The target is anaerobic sulfite reductase subunit C.

Target sequence: MLVTVASGKGGTGKTTIVTNLALALVKKMPVQVLDCDVEEPNAHLFLHPVFQEEEEVTLLVPEVDNTKCNGCGKCSEVCAFHALAVAGGKVMTFPEMCHGCGGCAFACPRGAISEKPHRIGVVARGQAGRIDFAHGRIDVGVPLAPPVIRAVKRLARKEGLTLIDAPPGTSCPVVAAVKDSDFCLLVTEPTPFGLNDLKLAVGMVRELGIPFAVVINRSTLGDLRVERYCRQERIPILLKIPFDKRYAATYARGRCLVEEYPDWVPAFVGLWQEIERLVSQRARAAGN

Starting minibinder: GEEYMRMFMELNRIIKDYLALKKMVKESDDLSDIEKNIIIDDLDEKIENSVEEQMRTVREARAQ

Structure prediction before any mutation:
């Protein structure tokens, strides 16, 4: 089962929900965590994985030998992305525009174009105890997060529970992380900005056609407007975590609630059971 | 050879059509920002898949 944990904005405690749920379930079933917040991965700060594998995400980009080039422009003609231009009888390259198709080197009648690796990010895989763990990280200055997100998602196992930690917001990277999930868990807080951003996230998940529910973090800080919204919209609230300075202190030490307060384990097991029930209900309704 | 270049250029035309659709979606007055983001991600994935087929075409051409 593929469950994505998302939020309409940063700072809601999305990663805390992922890591506590994984730790609560790992002794009961196979659990995988995929950290898809590739601009700023942070699940590893709580789970402390030992990484065994690291793989570069690369594109092959053109490099021109101007001693062989005749300036004919065939390379520029075949490039759909405008990663090459001819000026003053020489070819200029723009590797940031390149998609790595190999066409320019293939089309060059002089053999003047070779291909070199251009790294866009990395994917790291390992173990956090019995939890299968992976995260991706885009390189500084890389404009495209979704290709690295998709590389991380391709590691999803068929069996057990796979938890995806999505980027915050509702942009294209978030869509790439959330789409094709069996369920989406939306993490929010009971503030005016929290409600506005939750509405945007609900809109996204509804457009994607994915069953979803809400977790309210710091539920005692703020008012009841999130709870009223969810009731009016018939959106299940599966867990409320009160604000407590002890929980904030646990987070600041890079630890999870279920580690320091084992009485929280039944709440996260219950959260999973409700997710399973909602996914099962959706499957029966679609089958009818 | 010339057969492989023709195959490559057919994929290139498909990619250009996806890029034109992506521009139309970005400029649409009839779509919400959320709808735009979903469609753009789908088009970007189709572009990536078409580029992977281009890479395969070039690799096969080189094996001749």
């Amino acid at each position: 089962m593929l469950v994505t944990v998302a939020s309409g904005k940063g700072g809601t405690g999305k990663t805390t929900i992922v890591t506590n749920l994984a730790l609560a379930l790992v002794k009961k079933m196979p659990v995988q965590v995929l950290d898809c917040d590739v601009e700023e991965p942070n699940a590893h700060l709580f789970l402390h994985p030992v990484f065994q594998e690291e793989e570069e995400v690369t594109l092959l980009v053109p490099e021109v030998d101007n001693t062989k080039c005749n300036g004919c422009g065939k390379c520029s003609e075949v490039c759909a992305f405008h990663a090459l231009a001819v000026a003053g009888g020489k070819v200029m390259t723009f590797p940031e525009m390149c998609h790595g198709c190999g066409g320019c080197a293939f089309a060059c009648p002089r053999g003047a174009i070779s291909e070199k690796p251009h790294r866009i990010g990395v994917v790291a895989r390992g173990q956090a105890g019995r939890i299968d763990f992976a995260h991706g990280r885009i390189d500084v200055g890389v404009p495209l997060a979704p290709p690295v997100i998709r590389a991380v998602k391709r590691l999803a196992r068929k069996e057990g529970l796979t938890l995806i930690d999505a980027p915050p917001g509702t942009s294209c990277p978030v869509v790439a992380a959330v789409k094709d999930s069996d369920f989406c868990l939306l993490v929010t807080e009971p503030t005016p900005f929290g409600l506005n951003d939750l509405k945007l996230a609900v809109g996204m998940v509804r457009e994607l056609g994915i069953p979803f529910a809400v977790v309210i973090n710091r539920s005692t800080l703020g008012d009841l407007r999130v709870e009223r919204y969810c009731r009016q919209e018939r959106i299940p609230i599966l867990l409320k975590i009160p604000f407590d300075k002890r929980y904030a202190a646990t987070y600041a030490r890079g630890r999870c609630l279920v580690e320091e307060y084992p009485d929280w384990v039944p709440a996260f097991v219950g959260l999973w059971q409700e997710i399973e029930r909602l996914v099962s209900q959706r499957a029966r309704a679609a089958g009818n | 050879g010339e057969e492989y270049m023709r195959m490559f250029m057919e994929l290139n035309r498909i990619i250009k059509d996806y890029l034109a659709l992506k521009k139309m979606v970005k400029e649409s007055d009839d779509l919400s920002d959320i709808e735009k983001n979903i469609i753009i991600d789908d088009l970007d994935e189709k572009i990536e898949n078409s580029v992977e087929e281009q890479m395969r075409t070039v690799r096969e051409a080189r094996a001749q």

Every structure and every change in binding described here is a prediction, not a measurement.

The first design changes the binder's asparagine 12 to methionine and methionine 55 to arginine. Asn12, on the first helix, hydrogen-bonds to the backbone of target Val78; Met55, on the second, rests on target Gly100 and Cys101. The design ranks worse than the start. Arg55 gains a salt bridge to target Glu115, but Met12 only grazes Val78, so the lost hydrogen bond may outweigh that gain.

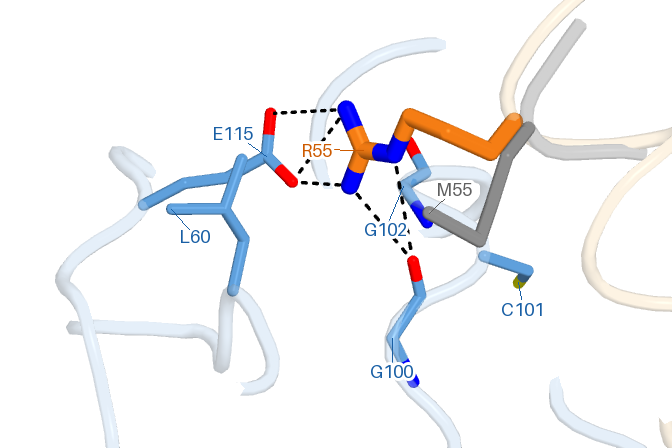
Methionine 55 to arginine near Leu60, Gly100 and Glu115, with the old side chain gray, the new one orange and target residues blue. Throughout, dashed lines are the polar contacts of just the one model drawn; the text counts only contacts that most of the models share.

Again from the start, the second helix takes lysine 46 to arginine and valine 58 to isoleucine. Lys46 has no lasting partner, while Val58 touches target Phe106. The modelled interaction gets weaker. Arg46 stays unengaged and Ile58 adds target Gly102, so the contacts do not explain the decline.

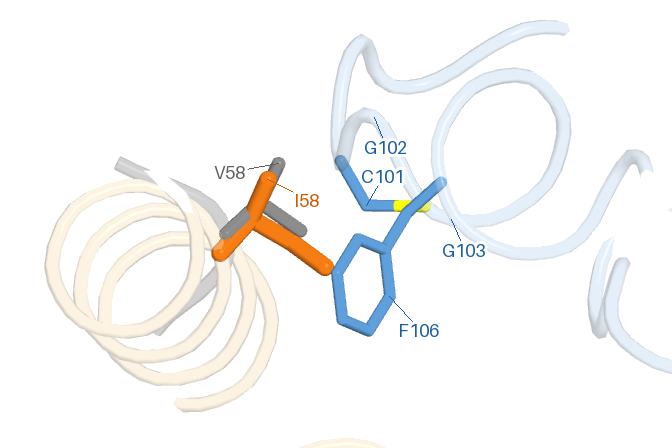
Valine 58 to isoleucine beside target Gly102 and Phe106.

Next come asparagine 37 to glycine, glutamate 45 to asparagine, glutamate 48 to leucine and arginine 62 to isoleucine. Asn37 meets the target's Thr170–Cys172 loop; the others form salt bridges with target Lys179, Arg150 and Glu115, respectively. This design underperforms in silico. The binder shifts, Gly37 and Ile62 disengage, and Leu48 meets target Pro146. Losing those charge pairs probably hurts, and glycine may loosen the helix.

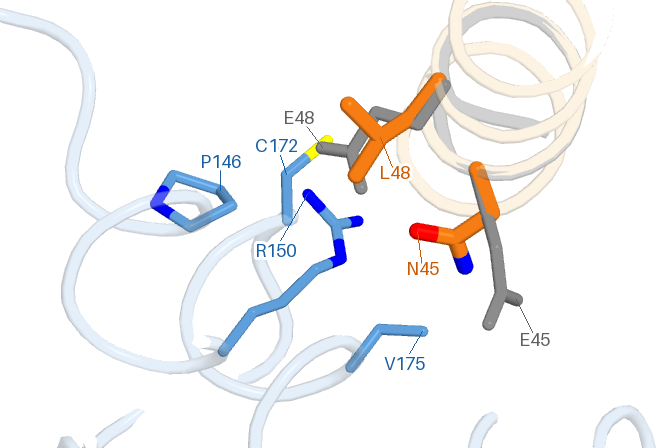
Glutamate 45 to asparagine and glutamate 48 to leucine near target Pro146 and Arg150, with the old binder overlaid on the new pose.

Another design combines methionine 5 to valine, asparagine 12 to tryptophan, valine 58 to glutamine and arginine 62 to methionine. Met5 and Val58 share target Phe106, Asn12 bonds to target Val78, and Arg62 pairs with target Glu115. It ranks far worse than the start. The binder cannot be placed reliably, so no contact can be blamed.

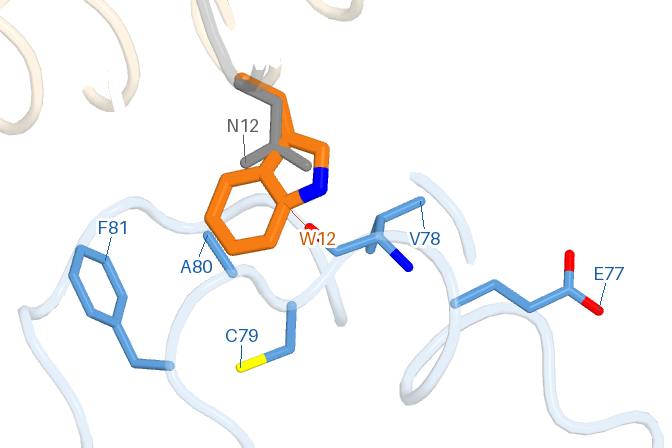
Asparagine 12 to tryptophan, superimposed on the earlier pose near target Val78 and Phe81.

The next replacements are isoleucine 34 to asparagine, glutamate 48 to methionine, glutamine 54 to isoleucine and valine 58 to leucine. Ile34 lies against the target helix bearing Leu200 and Met204; the others meet target Arg150, Cys101 and Phe106, respectively. Predicted binding is greatly impaired, and the binder's position becomes uncertain. Giving up both a hydrophobic contact and a salt bridge is a plausible cause.

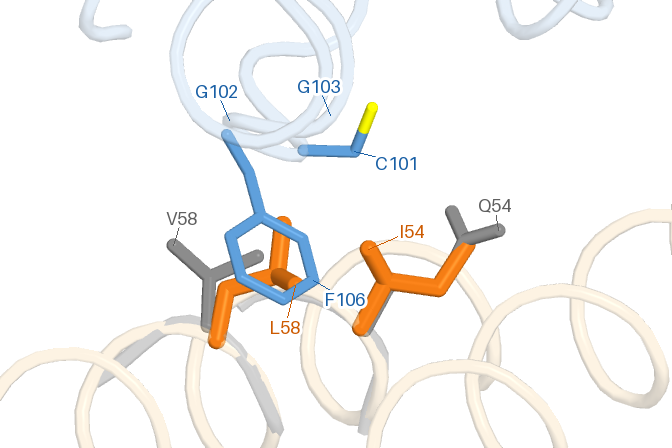
Valine 58 to leucine and glutamine 54 to isoleucine, superimposed on the earlier pose near target Cys101 and Phe106.

Tyrosine 4 to isoleucine and phenylalanine 8 to tyrosine now accompany isoleucine 34 to aspartate and aspartate 41 to tryptophan. On the target, Tyr4 touches Phe106, Phe8 covers Cys101 and Gly103, Ile34 meets Leu200 and Met204, and Asp41 pairs with Arg150 and Lys179. The design ranks worse. In a shifted pose, Asp34 hydrogen-bonds to target Asn196 and Trp41 reaches target Thr170 and Met204, apparently without making up for the contacts they replace.

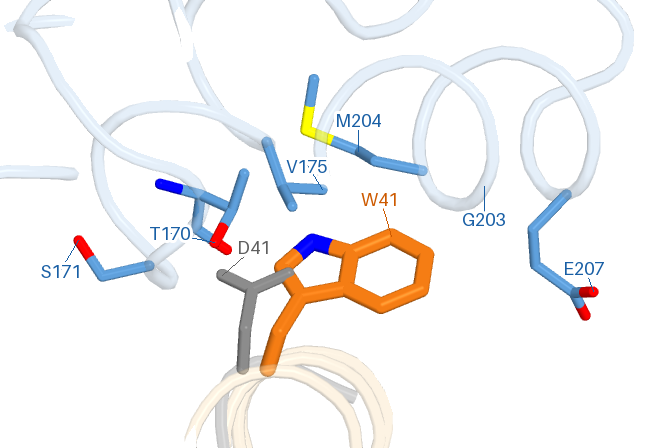
Aspartate 41 to tryptophan near target Thr170, Val175 and Met204, with the old binder overlaid on the new pose.

The following design takes asparagine 12 to histidine, aspartate 41 to valine, glutamate 48 to aspartate and glutamine 54 to asparagine. Both original acids pair with target Arg150, while Asn12 and Gln54 meet target Val78 and Cys101. The modelled interaction gets much weaker. No dependable arrangement emerges, though removing one acid and shortening the other may leave Arg150 unpaired.

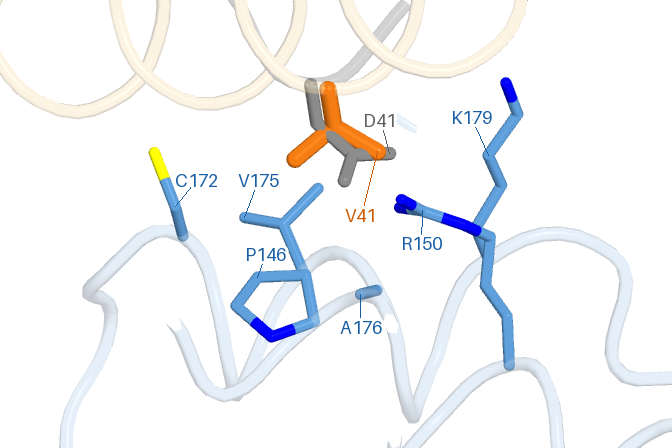
Aspartate 41 to valine near target Arg150, Val175 and Lys179.

Isoleucine 38 to tyrosine is then paired with valine 58 to leucine. Ile38 sits among target Val175, Glu207 and Leu208, and Val58 against target Phe106. The pair underperforms the start in silico. Tyr38 meets target Leu200 instead, Leu58 adds target Gly102, and Ile34 leaves target Met204 as the binder moves. The aromatic ring may be too bulky for the original site.

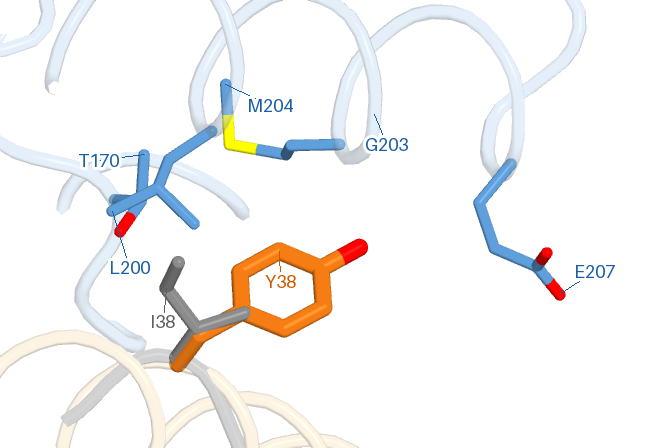
Isoleucine 38 to tyrosine near target Leu200 and Met204, with the old binder overlaid on the new pose.

Next are methionine 5 to valine, isoleucine 34 to asparagine, aspartate 41 to isoleucine and valine 58 to asparagine. Met5 and Val58 contact target Phe106, Ile34 contacts target Leu200 and Met204, and Asp41 bridges target Arg150 and Lys179. The result ranks far worse, with no trustworthy placement. Thinning the hydrophobic contacts at both ends of the interface may be responsible.

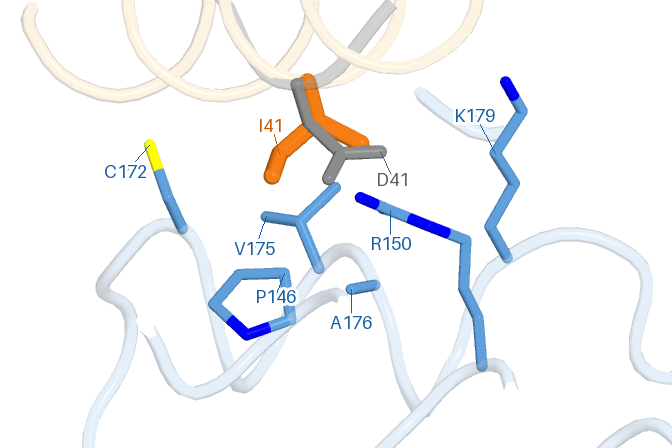
Aspartate 41 to isoleucine near target Arg150, Val175 and Lys179.

Still from the start, a design changes asparagine 37 to valine, aspartate 41 to serine, glutamate 45 to arginine and methionine 55 to arginine. Asn37 bonds to the backbone of target Thr170, both acids pair with target Lys179, and Met55 touches target Gly100 and Cys101. It ranks better and becomes the best design so far. Val37 rests on target Ser171 and Cys172, and Ser41 on target Val175. Arg45 pairs with target Asp180 despite the nearby positive Lys179, while Arg55 engages target Glu115 and the Gly100 backbone. New packing and salt bridges may outweigh those lost, but no replacement is isolated. All four are carried forward.

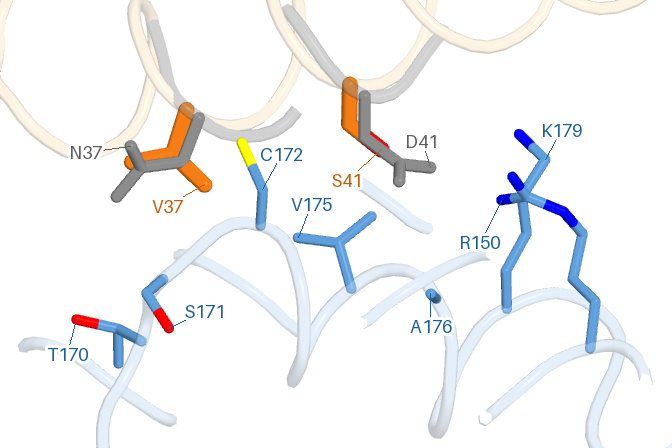
Aspartate 41 to serine and asparagine 37 to valine near target Ser171, Cys172 and Val175.

On this background come tyrosine 4 to phenylalanine and valine 37 to asparagine. Tyr4 touches target Phe106, and Val37 target Ser171 and Cys172. The combination is predicted to impair binding severely. Phe4 keeps its partner, but Asn37 only brushes the target loop and Ile34 loses target Thr170, suggesting a looser fit there.

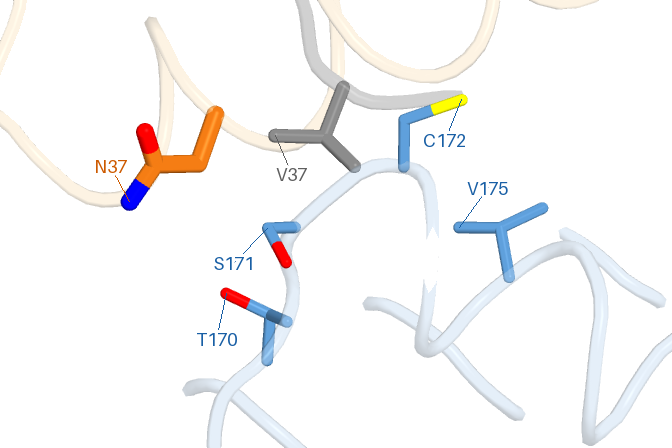
Valine 37 to asparagine beside target Thr170, Ser171 and Cys172.

Valine 37 to asparagine, at that same loop, is also tried with glutamate 10 to serine, where Glu10 has no stable target contact. This ranks worse than the best design so far. Ser10 remains unengaged, and Asn37 recovers its packing and its bond to target Thr170. Valine therefore seems preferable even when that bond forms, although Ser10 could also destabilize its helix.

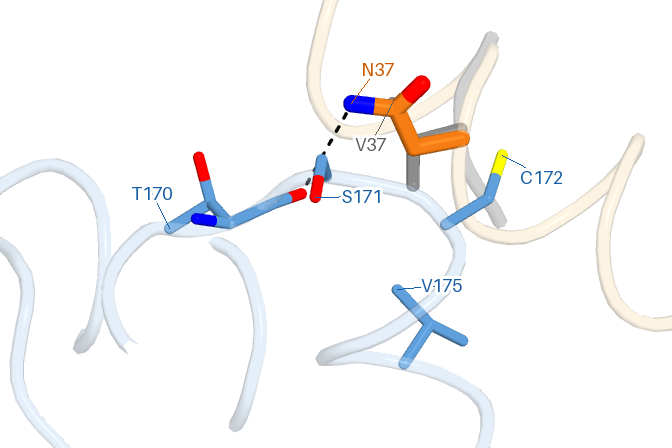
Valine 37 to asparagine with target Thr170, Cys172 and Val175.

The next design changes valine 37 to serine and isoleucine 38 to valine. Val37 lies on target Ser171 and Cys172, and Ile38 on target Glu207 and Leu208. The modelled interaction weakens. Ser37 just grazes target Thr170 and Val38 holds no steady contact, so these smaller side chains probably underfill the site.

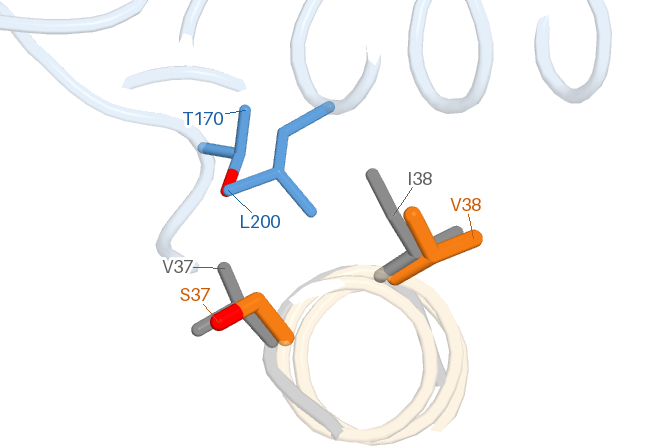
Valine 37 to serine and isoleucine 38 to valine near target Thr170 and Leu200, with the old binder overlaid on the new pose.

Glutamate 35 to glutamine is then combined with valine 58 to isoleucine. Glu35 sits near the like-charged target Glu207, and Val58 touches target Phe106. In silico this outperforms the best design so far, and both replacements are kept. Gln35 has no steady partner, and Ile58 adds target Gly102. Since Ile58 earlier appeared in a design that ranked worse, relief of repulsion is the likelier explanation, though neither replacement is tested alone.

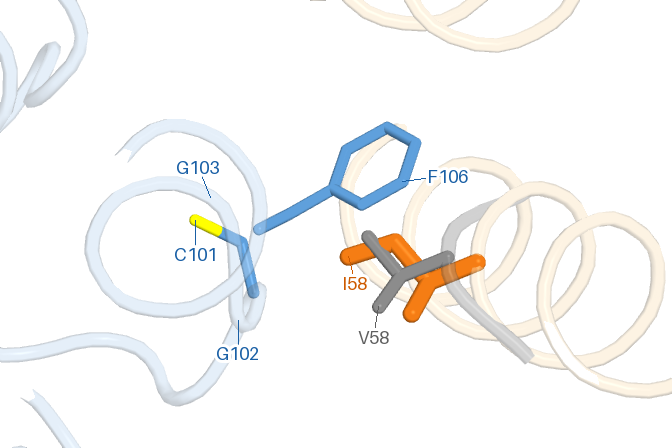
Valine 58 to isoleucine near target Gly102, Gly103 and Phe106.

From there, a design takes asparagine 12 to methionine and leucine 21 to arginine. Asn12 bonds to the backbone of target Val78; Leu21 has no lasting partner. It ranks far worse. Arg21 stays unengaged, while Met12 settles against target Cys79, Ala80 and Cys101. The binder's Met5, Phe8 and Met9 each lose a contact, suggesting that methionine disturbs the first helix's fit as well as removing the bond.

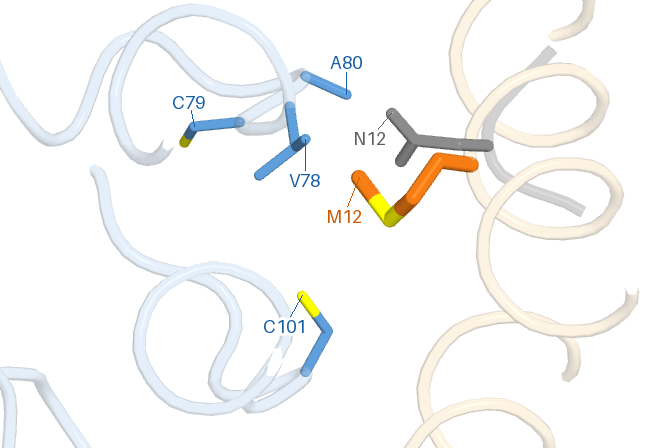
Asparagine 12 to methionine among target Val78, Cys79, Ala80 and Cys101.

Asparagine 12 to methionine also appears with valine 37 to serine, altering the residues that meet target Val78 and Ser171–Cys172. The modelled interaction becomes much weaker. Met12 touches target Cys101, the same first-helix contacts disappear, and Ser37 scarcely reaches target Thr170. Both patches probably suffer.

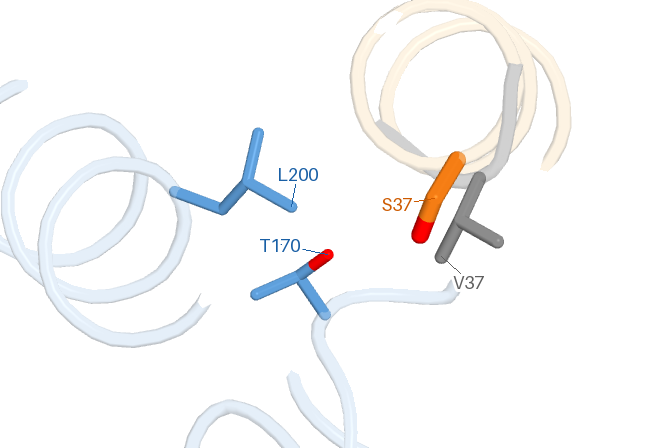
Valine 37 to serine near target Thr170 and Leu200, with the old binder overlaid on the new pose.

Another design changes isoleucine 15 to threonine, lysine 22 to glutamate, isoleucine 38 to valine and serine 41 to glutamate. Ile15 touches target Phe81, Lys22 has no steady partner, Ile38 meets target Met204, Glu207 and Leu208, and Ser41 meets target Val175. These replacements are predicted to impair binding. Thr15 keeps its partner, Glu22 finds none, and Glu41 bridges target Arg150 and Lys179, but Val38 loses Met204. Reduced hydrophobic burial may cost more than the salt bridges return.

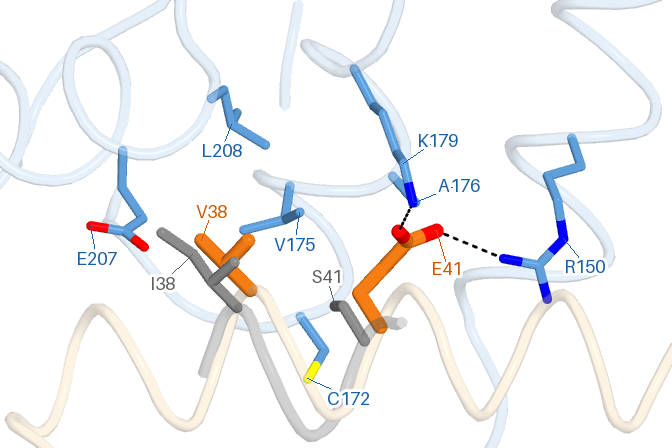
Serine 41 to glutamate and isoleucine 38 to valine near target Arg150, Lys179 and Leu208.

The best design overall carries Gln35, Val37, Ser41, Arg45, Arg55 and Ile58. It ranks far better than the start, and its interface is confidently predicted.

Final sequence: GEEYMRMFMELNRIIKDYLALKKMVKESDDLSDIQKVIIISDLDRKIENSVEEQRRTIREARAQ

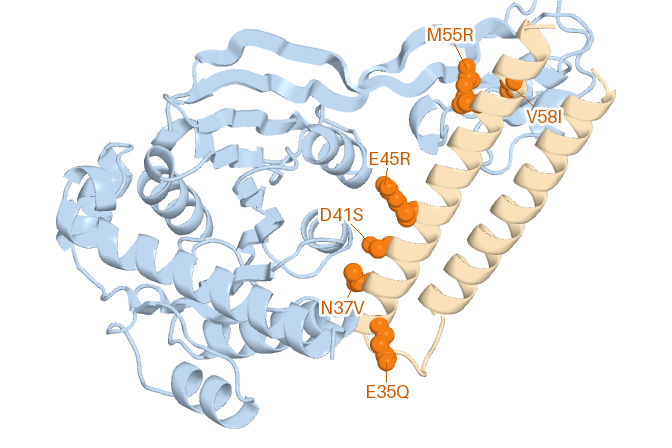
The final complex, with the target pale blue, the binder pale orange and side chains that differ from the start as orange spheres.

The predictions favor a binder with hydrophobic contacts at both ends of the interface, although every preference is inferred from combined replacements. At one end, Ile34, Val37 and Ile38 supply branched nonpolar side chains for the target's Thr170–Cys172 loop and Leu200–Leu208 helix. Toward the other, Met5, Ile58 and Ala61 surround target Phe106, and Phe8 covers target Cys101. Between them, Ile15, Leu19, Ile47 and Val51 gather around target Phe81.

Among polar positions, the predictions favor Asn12 for the backbone of target Val78, Glu48 for target Arg150, Arg55 and Arg62 for target Glu115, and a neutral residue 35 near target Glu207. A small serine is accommodated at binder position 41, with Asp42 pairing with target Lys179. Arg45 is harder to justify, since it ends up beside the like-charged target Arg150. The predictions argue against larger residues at binder position 12, polar ones at 34 or 37, a smaller or aromatic one at 38, and hydrophobic ones at 41.